The target was galactose-6-phosphate isomerase subunit LacB, from bacteria.

Target sequence: MKIALGCDHIVTDIKDKLKEKLTKDGHQVIDVGTYDFVRTHYPIFGQNAAELVVNKKADIAVIICGTGVGISNSAQKVKGARVALVRDLTQARFARKQYDANIIAFGGKITGLGIIEEAIDIFIRTKFRGDRKVVEYLDSIVKEYKEVSFAKELKDWDEGKYHD

Starting nanobody, numbered sequentially along the chain: QVQLQESGGGLVQAGGSLRLSCAKSGRGYTFIVMGWFRQAPGKEREFVAAIRLASGSTNYADSVKGRFTILRDKGMNTAYLQMNSLEPEDTAVYYCAATVTPGMREEDFLFWGQGTQVTVSS

Backbone model:
């Protein structure tokens, strides 16, 4: 399947290991960054991964930051994104089974790589068995929001500025 | 729906200049790389230039180095191709392209414009 993969600068090494695993498993990985350990603005990568999923250029996304909280919240702002921040295999299974989540998120400083890899496998293979009307309703609640450009923030952070 | 819109193409005398523009329309995505490709009649599409929107790092095909300059705006929504010292061999359809990934190979570009014709007459 086509898998979008995004991270912040704190966990780029974990993202690269996941890219290798998913590629060996036969998936097509679309790596949206980040790509090194230079400080960056994680919403860019969460947003881009989510956009690929909702526009059918990827089937699912895997997104990671230090705790997972920031990147998951950022991706969830994209209309049609159904993001699950998970810490264990039960959450990964229920995210797909109950809510048809299309994006799975992790904290790379919270959850070990072995659990992350198994959780992704469970997320991919678990079939939806929930109420599709609930999923369709949740997707429909957000109709439009003002898009925020991150170009200035990325430039400011690259220059050693921080605007959190 | 995100789209790329080229402008600035046309007919120019050899030795002349043109500036192509490419703008993102529609909401969504933050582009990481924008670039230009071209296709002359009977030839395969070829890379011309690309720019990393955040850093401004550029890459050029050897055939255009020193004559073409790729530029971007700081809003990361528009790229330009300044084409100087144009030659008849530069005649082609020029395509704007963009991606949310770091690569600059043709297969790395996920968004494509419709193309704009550049014709350089002798």
């Amino acid at each position: 399947m086509k898998i979008a993969l995004g991270c912040d600068h704190i966990v780029t090494d974990i993202k690269d290991k996941l890219k290798e695993k998913l590629t060996k498993d036969g998936h097509q990985v679309i790596d949206v960054g980040t790509y090194d350990f230079v400080r960056t603005h994680y919403p860019i990568f969460g947003q881009n991964a989510a956009e690929l999923v909702v526009n059918k250029k990827a089937d699912i996304a895997v997104i990671i930051c230090g705790t997972g909280v920031g990147i998951s919240n950022s991706a969830q702002k994209v209309k049609g994104a159904r993001v699950a921040l998970v810490r264990d295999l039960t959450q990964a299974r229920f995210a797909r089974k109950q809510y048809d989540a299309n994006i799975i998120a992790f904290g790379g400083k919270i959850t070990g790589l072995g659990i992350i890899e198994e959780a992704i496998d469970i997320f991919i293979r678990t079939k939806f068995r929930g109420d599709r009307k609930v999923v369709e309703y949740l997707d429909s609640i957000v109709k439009e929001y003002k898009e925020v450009s991150f170009a200035k923030e990325l430039k400011d952070w690259d220059e050693g500025k921080y605007h959190d | 729906q995100v789209q790329l819109q080229e402008s600035g193409g046309g007919l120019v005398q050899a030795g002349g200049s043109l500036r192509l523009s490419c703008a993102k329309s529609g909401r969504g995505y933050t582009f990481i790389v924008m670039g230009w490709f071209r296709q002359a009649p009977g030839k395969e599409r070829e890379f011309v230039a690309a720019i990393r929107l955040a850093s401004g790092s550029t890459n050029y095909a050897d055939s255009v180095k020193g004559r073409f300059t790729i530029l971007r705006d700081k809003g990361m929504n528009t790229a330009y191709l300044q084409m100087n010292s144009l030659e008849p061999e530069d005649t082609a359809v020029y395509y704007c392209a963009a991606t949310v990934t770091p690569g600059m190979r043709e297969e790395d570009f996920l968004f494509w414009g419709q193309g704009t014709q550049v014709t350089v007459s002798s």

All structures and binding outcomes described here were predicted by computer, not measured.

## Mutant 1

The nanobody replacements Thr30→Ala/Thr101→Tyr/Pro102→Trp were predicted to impair binding severely. In CDR1, Thr30 had rested against target Ile44; in CDR3, Thr101 had grazed the target and Pro102 had lain against its Tyr35. No reliable pose emerged, so neither the trimmed threonine nor the two bulky rings could be singled out. The starting design remained the running best.

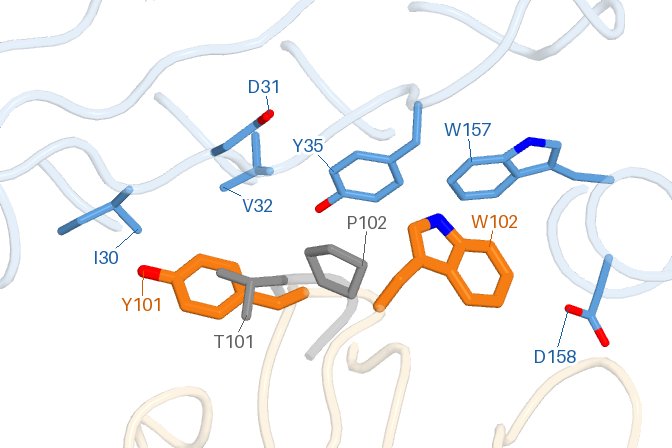
Thr101→Tyr/Pro102→Trp near target Ile30, Asp31 and Tyr35, with old side chains in gray, new ones in orange and target residues in blue. Throughout, dashed lines are the polar contacts of just the one model drawn; a bond that most other predictions lack is treated as absent in the text.

## Mutant 2

Tyr29→Phe/Phe111→Glu was predicted to weaken binding and was not kept. Without its hydroxyl, the CDR1 ring still packed on target Glu51, Leu52 and Asn55, but lost its hydrogen bonds to Asn55 and the Glu51 backbone. In CDR3, Glu111 exchanged aromatic packing on target Lys57 for a salt bridge. Exposed ion pairs compete with water, which may explain why this one did not compensate.

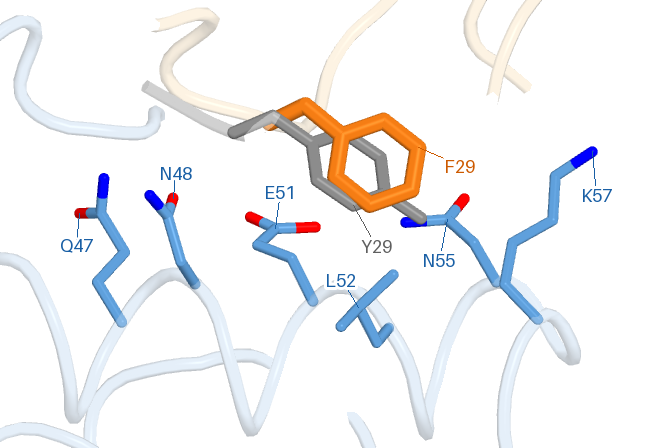
Tyr29→Phe beside target Glu51, Leu52, Asn55 and Lys57.

## Mutant 3

With Arg27→Tyr/Ala54→Glu/Val100→Ser, the nanobody was predicted to bind far worse, and the mutant was dropped. No dependable pose was found. The replacements removed the CDR1 charge that had paired with target Glu144, and put polar groups where Ala54 (CDR2) and Val100 (CDR3) had met target Leu154 and Leu52, respectively. Any of these could have been costly.

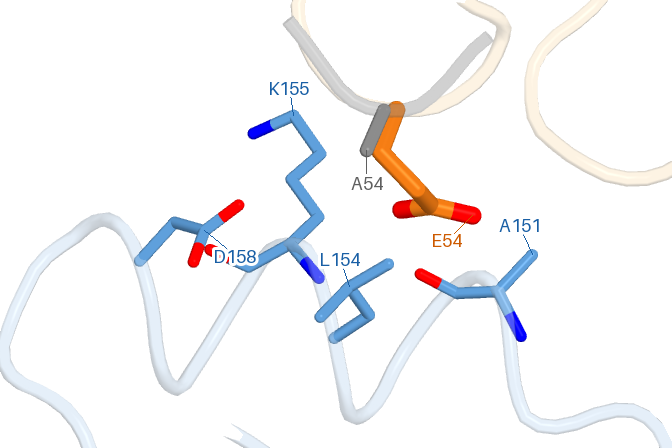
Ala54→Glu laid onto the earlier design's pose, near target Leu154, Lys155 and Asp158.

## Mutant 4

Ser55→Tyr/Pro102→Ser was predicted to improve binding and became the running best. Ser55 in CDR2 had made no lasting contact, whereas tyrosine packed against and hydrogen-bonded to target Trp157, while its backbone bonded to Asp158. Ser102 stayed against target Tyr35 and added a backbone hydrogen bond. In the framework, Arg72 gained a salt bridge to target Asp158 as Lys24 lost one to Glu147. Both replacements plausibly helped.

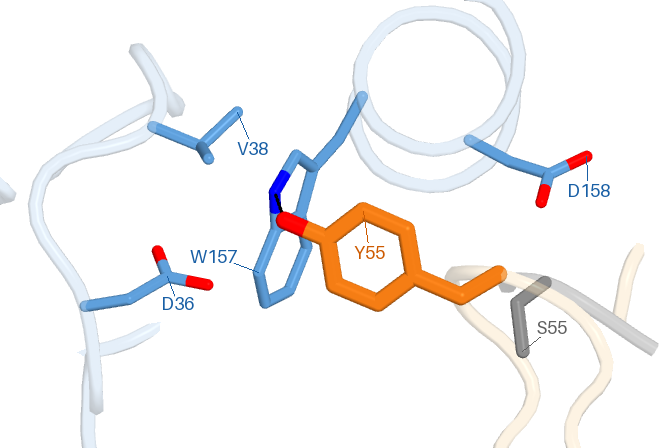
Ser55→Tyr near target Asp36, Trp157 and Asp158.

## Mutant 5

Gly28→Asn/Thr30→Asp/Ala54→His was predicted to weaken binding drastically. Gly28 in CDR1 had skimmed target Glu51, Thr30 had packed on Ile44 and Leu154, and Ala54 had met Trp157. Crowding, or a charge against hydrophobic residues, might have been responsible, but there was no trustworthy pose to show it. Mutant 4 remained the running best.

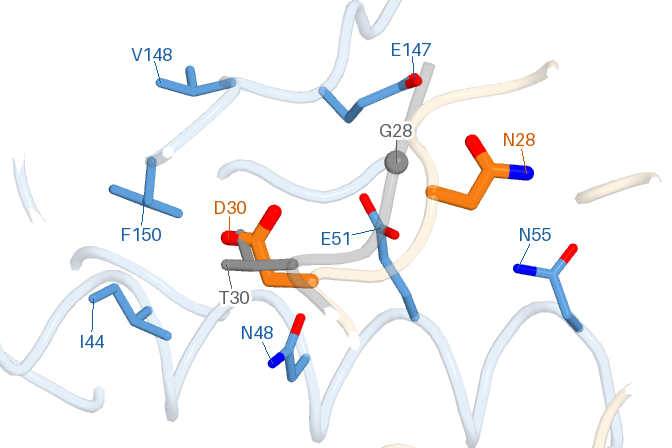
Gly28→Asn/Thr30→Asp among target Ile44, Asn48, Glu51 and Glu147.

## Mutant 6

Tyr29→Lys/Ala54→Met/Tyr55→Val was predicted to bind much worse and was set aside. It removed two rings that had both packed and hydrogen-bonded, one at target Glu51 and the other at Trp157, and lengthened the side chain at nanobody position 54. Losing both tyrosines was a plausible cause, although the complex could not be modelled with confidence.

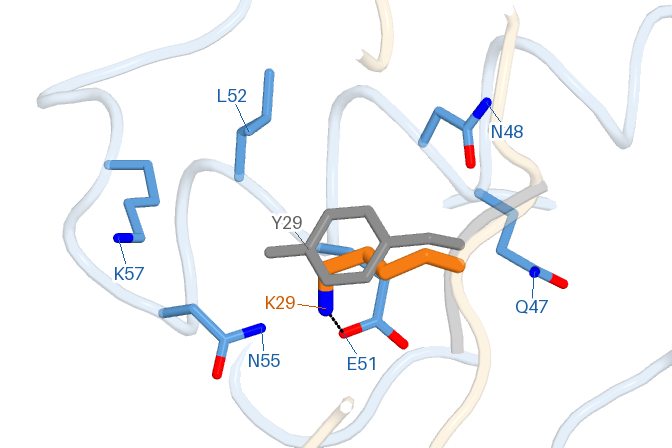
Tyr29→Lys beside target Glu51, Leu52 and Asn55.

## Mutant 7

Ala54→Pro/Ser102→Arg was predicted to strengthen binding, and both replacements were carried forward. Alanine had packed on target Trp157; proline reached Leu154 as well, and its compact ring may also have stiffened CDR2. Arg102 kept the packing and backbone bond that serine had made with target Tyr35, so the contacts did not reveal what its charge contributed.

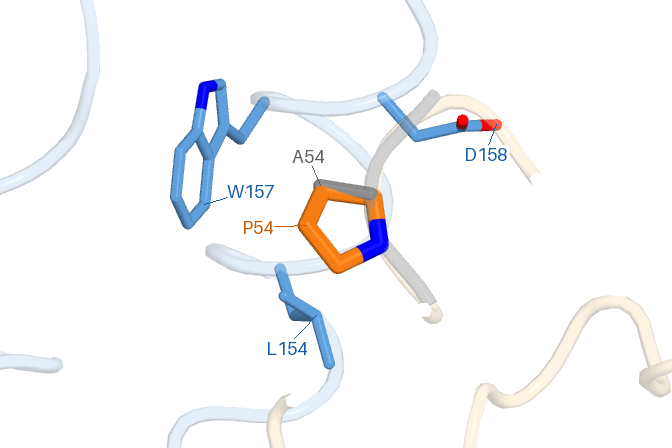
Ala54→Pro beside target Leu154, Trp157 and Asp158.

## Mutant 8

The CDR3 pair Val100→Ala/Arg102→Lys was predicted to impair binding, leaving mutant 7 as the running best. Valine had spanned target Asn48 and Leu52, but alanine reached only Asn48. Since lysine reproduced arginine's contacts with target Tyr35, the lost hydrophobic packing was the likelier explanation.

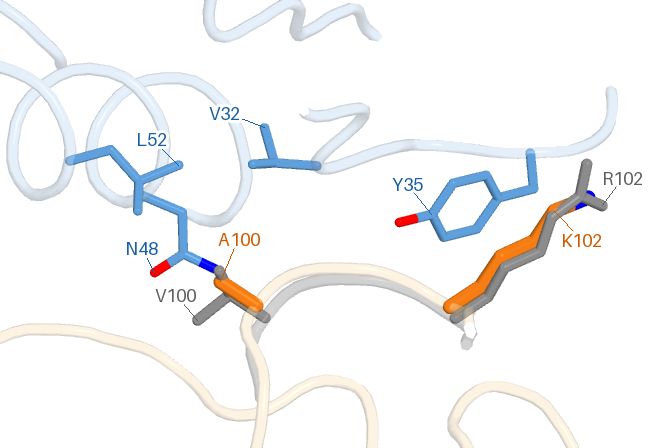
Val100→Ala/Arg102→Lys near target Tyr35, Asn48 and Leu52.

## Mutant 9

Tyr29→Phe/Tyr55→Phe was predicted to leave binding essentially unchanged and was not adopted. Phe29 kept its packing but lost both hydrogen bonds. Phe55 left target Trp157 and lay along residues 158 to 160, still bonded through its backbone to Asp158, while nanobody Ile32 and Leu53 met Trp157 instead. The two hydroxyls thus appeared dispensable here, which cast suspicion on Phe111→Glu in mutant 2, though that mutant had a different background.

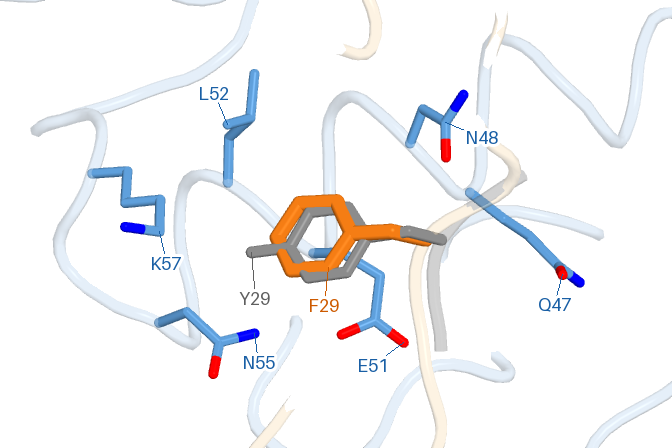
Tyr29→Phe near target Asn48, Glu51, Leu52 and Asn55.

## Mutant 10

Thr30→Leu/Val100→Phe was predicted to bind worse and was discarded. Leu30 retained contact with target Asn48 and Leu154 but lost Ile44 and the hydrogen bond to Gln47. Phe100 left target Asn48 and reached Ile30 and Lys57, in addition to Leu52. The pose shifted and nanobody Tyr29 lost its hydrogen bonds, suggesting that the larger side chains could not fit without displacing the nanobody.

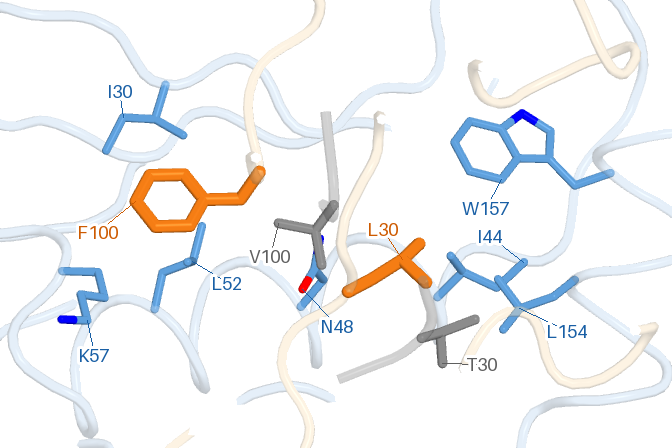
Thr30→Leu/Val100→Phe among target Ile44, Asn48, Leu52 and Leu154.

## Mutant 11

Gly56→Val/Ser57→Asp/Thr101→Ser was predicted to improve binding and became the running best. In CDR2, Gly56 had only brushed target Asp158, whereas Val56 formed a backbone hydrogen bond to it. Position 57 still made no stable contact, and position 101 remained peripheral. Elsewhere, the Gly28 backbone bonded to target Glu147, and nanobody Ile32 and Leu53 packed on Trp157, although Tyr55 lost its hydrogen bond to that residue. The gain may have come from this resettling, and no single replacement could be credited.

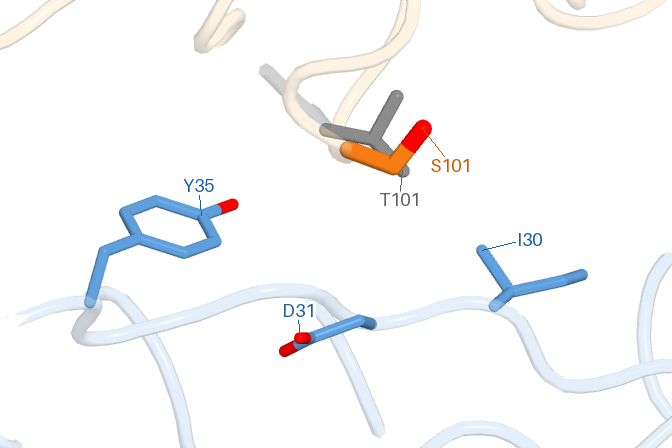
Thr101→Ser near target Ile30, Asp31 and Tyr35.

## Mutant 12

Gly28→Pro/Ser101→Thr was predicted to weaken binding, so mutant 11 stood. Proline, which has no backbone NH, packed on target Glu51 and Glu147 but lost glycine's hydrogen bond to the latter. The restored threonine packed on target Ile30 and Asp31, while nanobody Tyr55 lost its contacts with Asp36. The added packing apparently did not repay these losses.

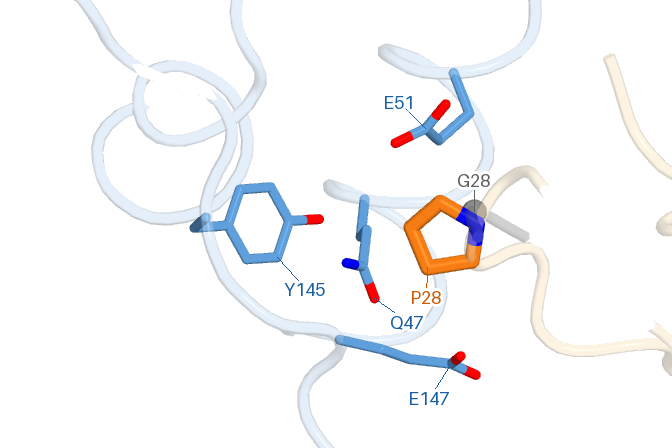
Gly28→Pro beside target Gln47, Glu51 and Glu147.

## Mutant 13

For Gly28→Met/Tyr55→Glu/Ser101→Arg, the prediction was far weaker binding, and nothing was retained. Tyr55 had lain against target Asp36 and Asp158, where a glutamate would probably be repelled, and long side chains replaced two small ones close to the target. Without a credible pose, these explanations remained conjectures.

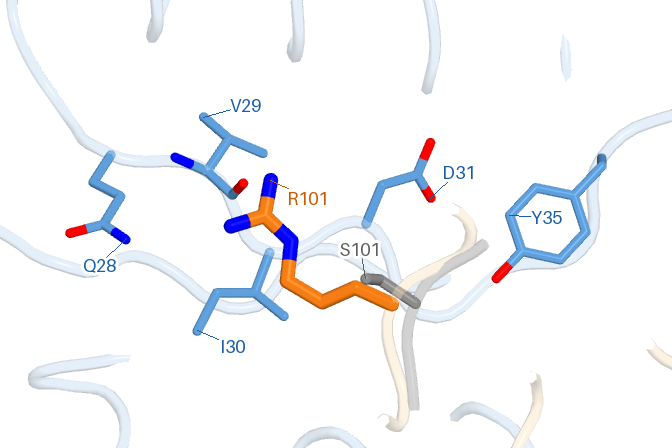
Ser101→Arg laid onto the earlier design's pose, near target Ile30, Asp31 and Tyr35.

## Mutant 14

Leu53→Trp/Val56→Tyr/Arg102→Trp was predicted to impair binding greatly and was rejected. In CDR2, Trp53 kept target Leu154 and Trp157 and traded Asp158 for Phe45, while Tyr56 packed on and hydrogen-bonded to Asp158. Trp102 stayed against target Tyr35. However, nanobody Gly28, Tyr29 and Ile32 each lost a contact, suggesting that the added bulk had unseated CDR1.

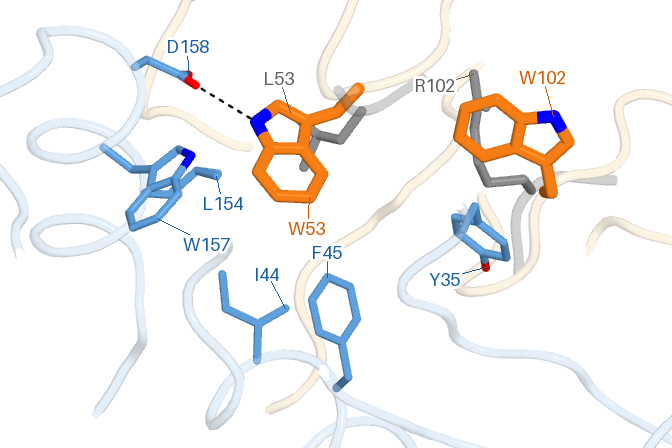
Leu53→Trp/Arg102→Trp near target Tyr35, Phe45, Leu154 and Trp157.

## Mutant 15

Tyr55→Asn/Arg102→Met was predicted to bind worse, and the running best was unchanged. Asn55 preserved the backbone bonds to target Asp158 but lost the ring's packing on Asp36 and Asp158, and the hydrogen bond to Asp36. Met102 still lay against target Tyr35 and added a backbone bond. The missing ring was the more visible loss, though removing arginine's charge may also have mattered.

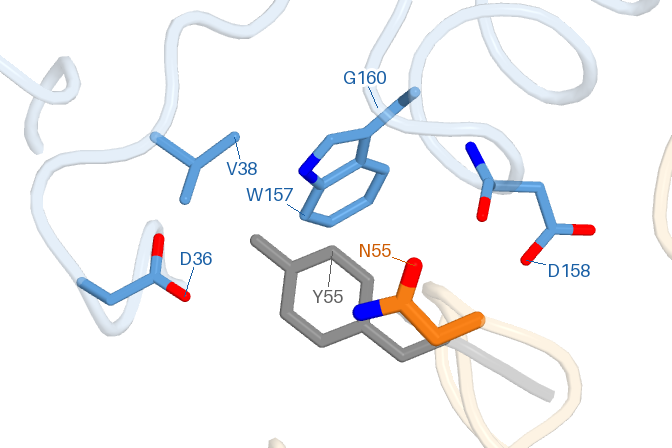
Tyr55→Asn near target Asp36, Trp157 and Asp158.

## Mutant 16

Val100→Ile/Arg102→Glu was predicted to weaken binding sharply and was not kept. Isoleucine added target Val32 to valine's contacts, and glutamate still packed on Tyr35, gaining a backbone bond. Nanobody Tyr29, Ile32 and Leu53 each lost a packing contact, but the contacts hardly explained so large an effect. Charge reversal near a surface bearing Asp31 and Asp36 was one possible cause.

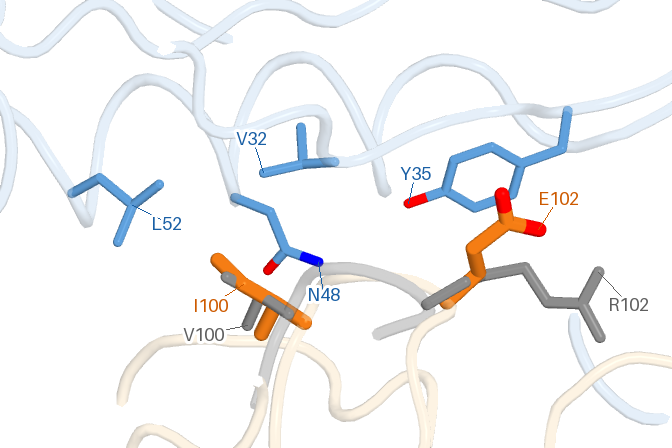
Val100→Ile/Arg102→Glu near target Val32, Tyr35, Asn48 and Leu52.

## The final design

Mutant 11 was the best overall and was predicted to bind far better than the starting design, with a confidently modelled interface. It carried Ala54→Pro/Ser55→Tyr/Gly56→Val/Ser57→Asp/Thr101→Ser/Pro102→Arg.

Final sequence: QVQLQESGGGLVQAGGSLRLSCAKSGRGYTFIVMGWFRQAPGKEREFVAAIRLPYVDTNYADSVKGRFTILRDKGMNTAYLQMNSLEPEDTAVYYCAATVSRGMREEDFLFWGQGTQVTVSS

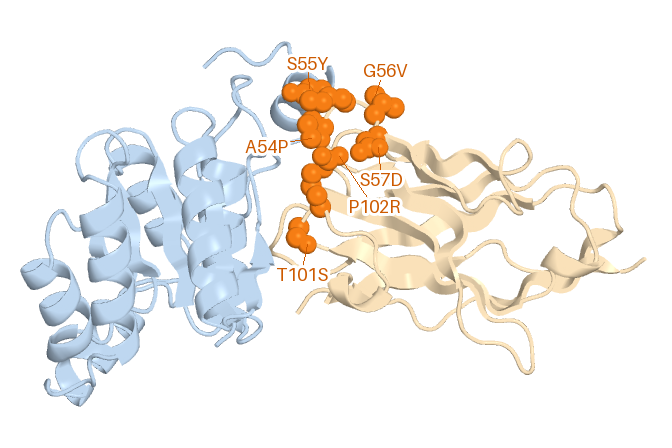
The final complex, with the target in pale blue, the nanobody in pale orange and side chains differing from the start as orange spheres.

The predictions favored a binder that covered two helical patches on the target. At Asn48, Glu51, Leu52 and Asn55, they favored an aromatic ring at nanobody position 29 and valine at 100, with Thr30 reaching Ile44 and Leu154. At Leu154, Trp157 and Asp158, they favored compact hydrophobic residues (Ile32, Leu53 and Pro54), an aromatic ring at 55 and backbone hydrogen bonds from 55 and 56.

Around these patches, nanobody Lys24, Arg27 and Arg72 paired with target Glu147, Glu144 and Asp158, respectively, while Arg102 lay against Tyr35 and Phe111 against Lys57. The predictions favored keeping these, along with glycine at 28 and a small residue at 101. They disfavored mutants that put acidic residues at 30, 54, 55, 102 or 111, removed the ring at 29 or 55, resized Val100, or added bulk at 28, 30 or 53. Because every mutant combined replacements, each preference remained an inference.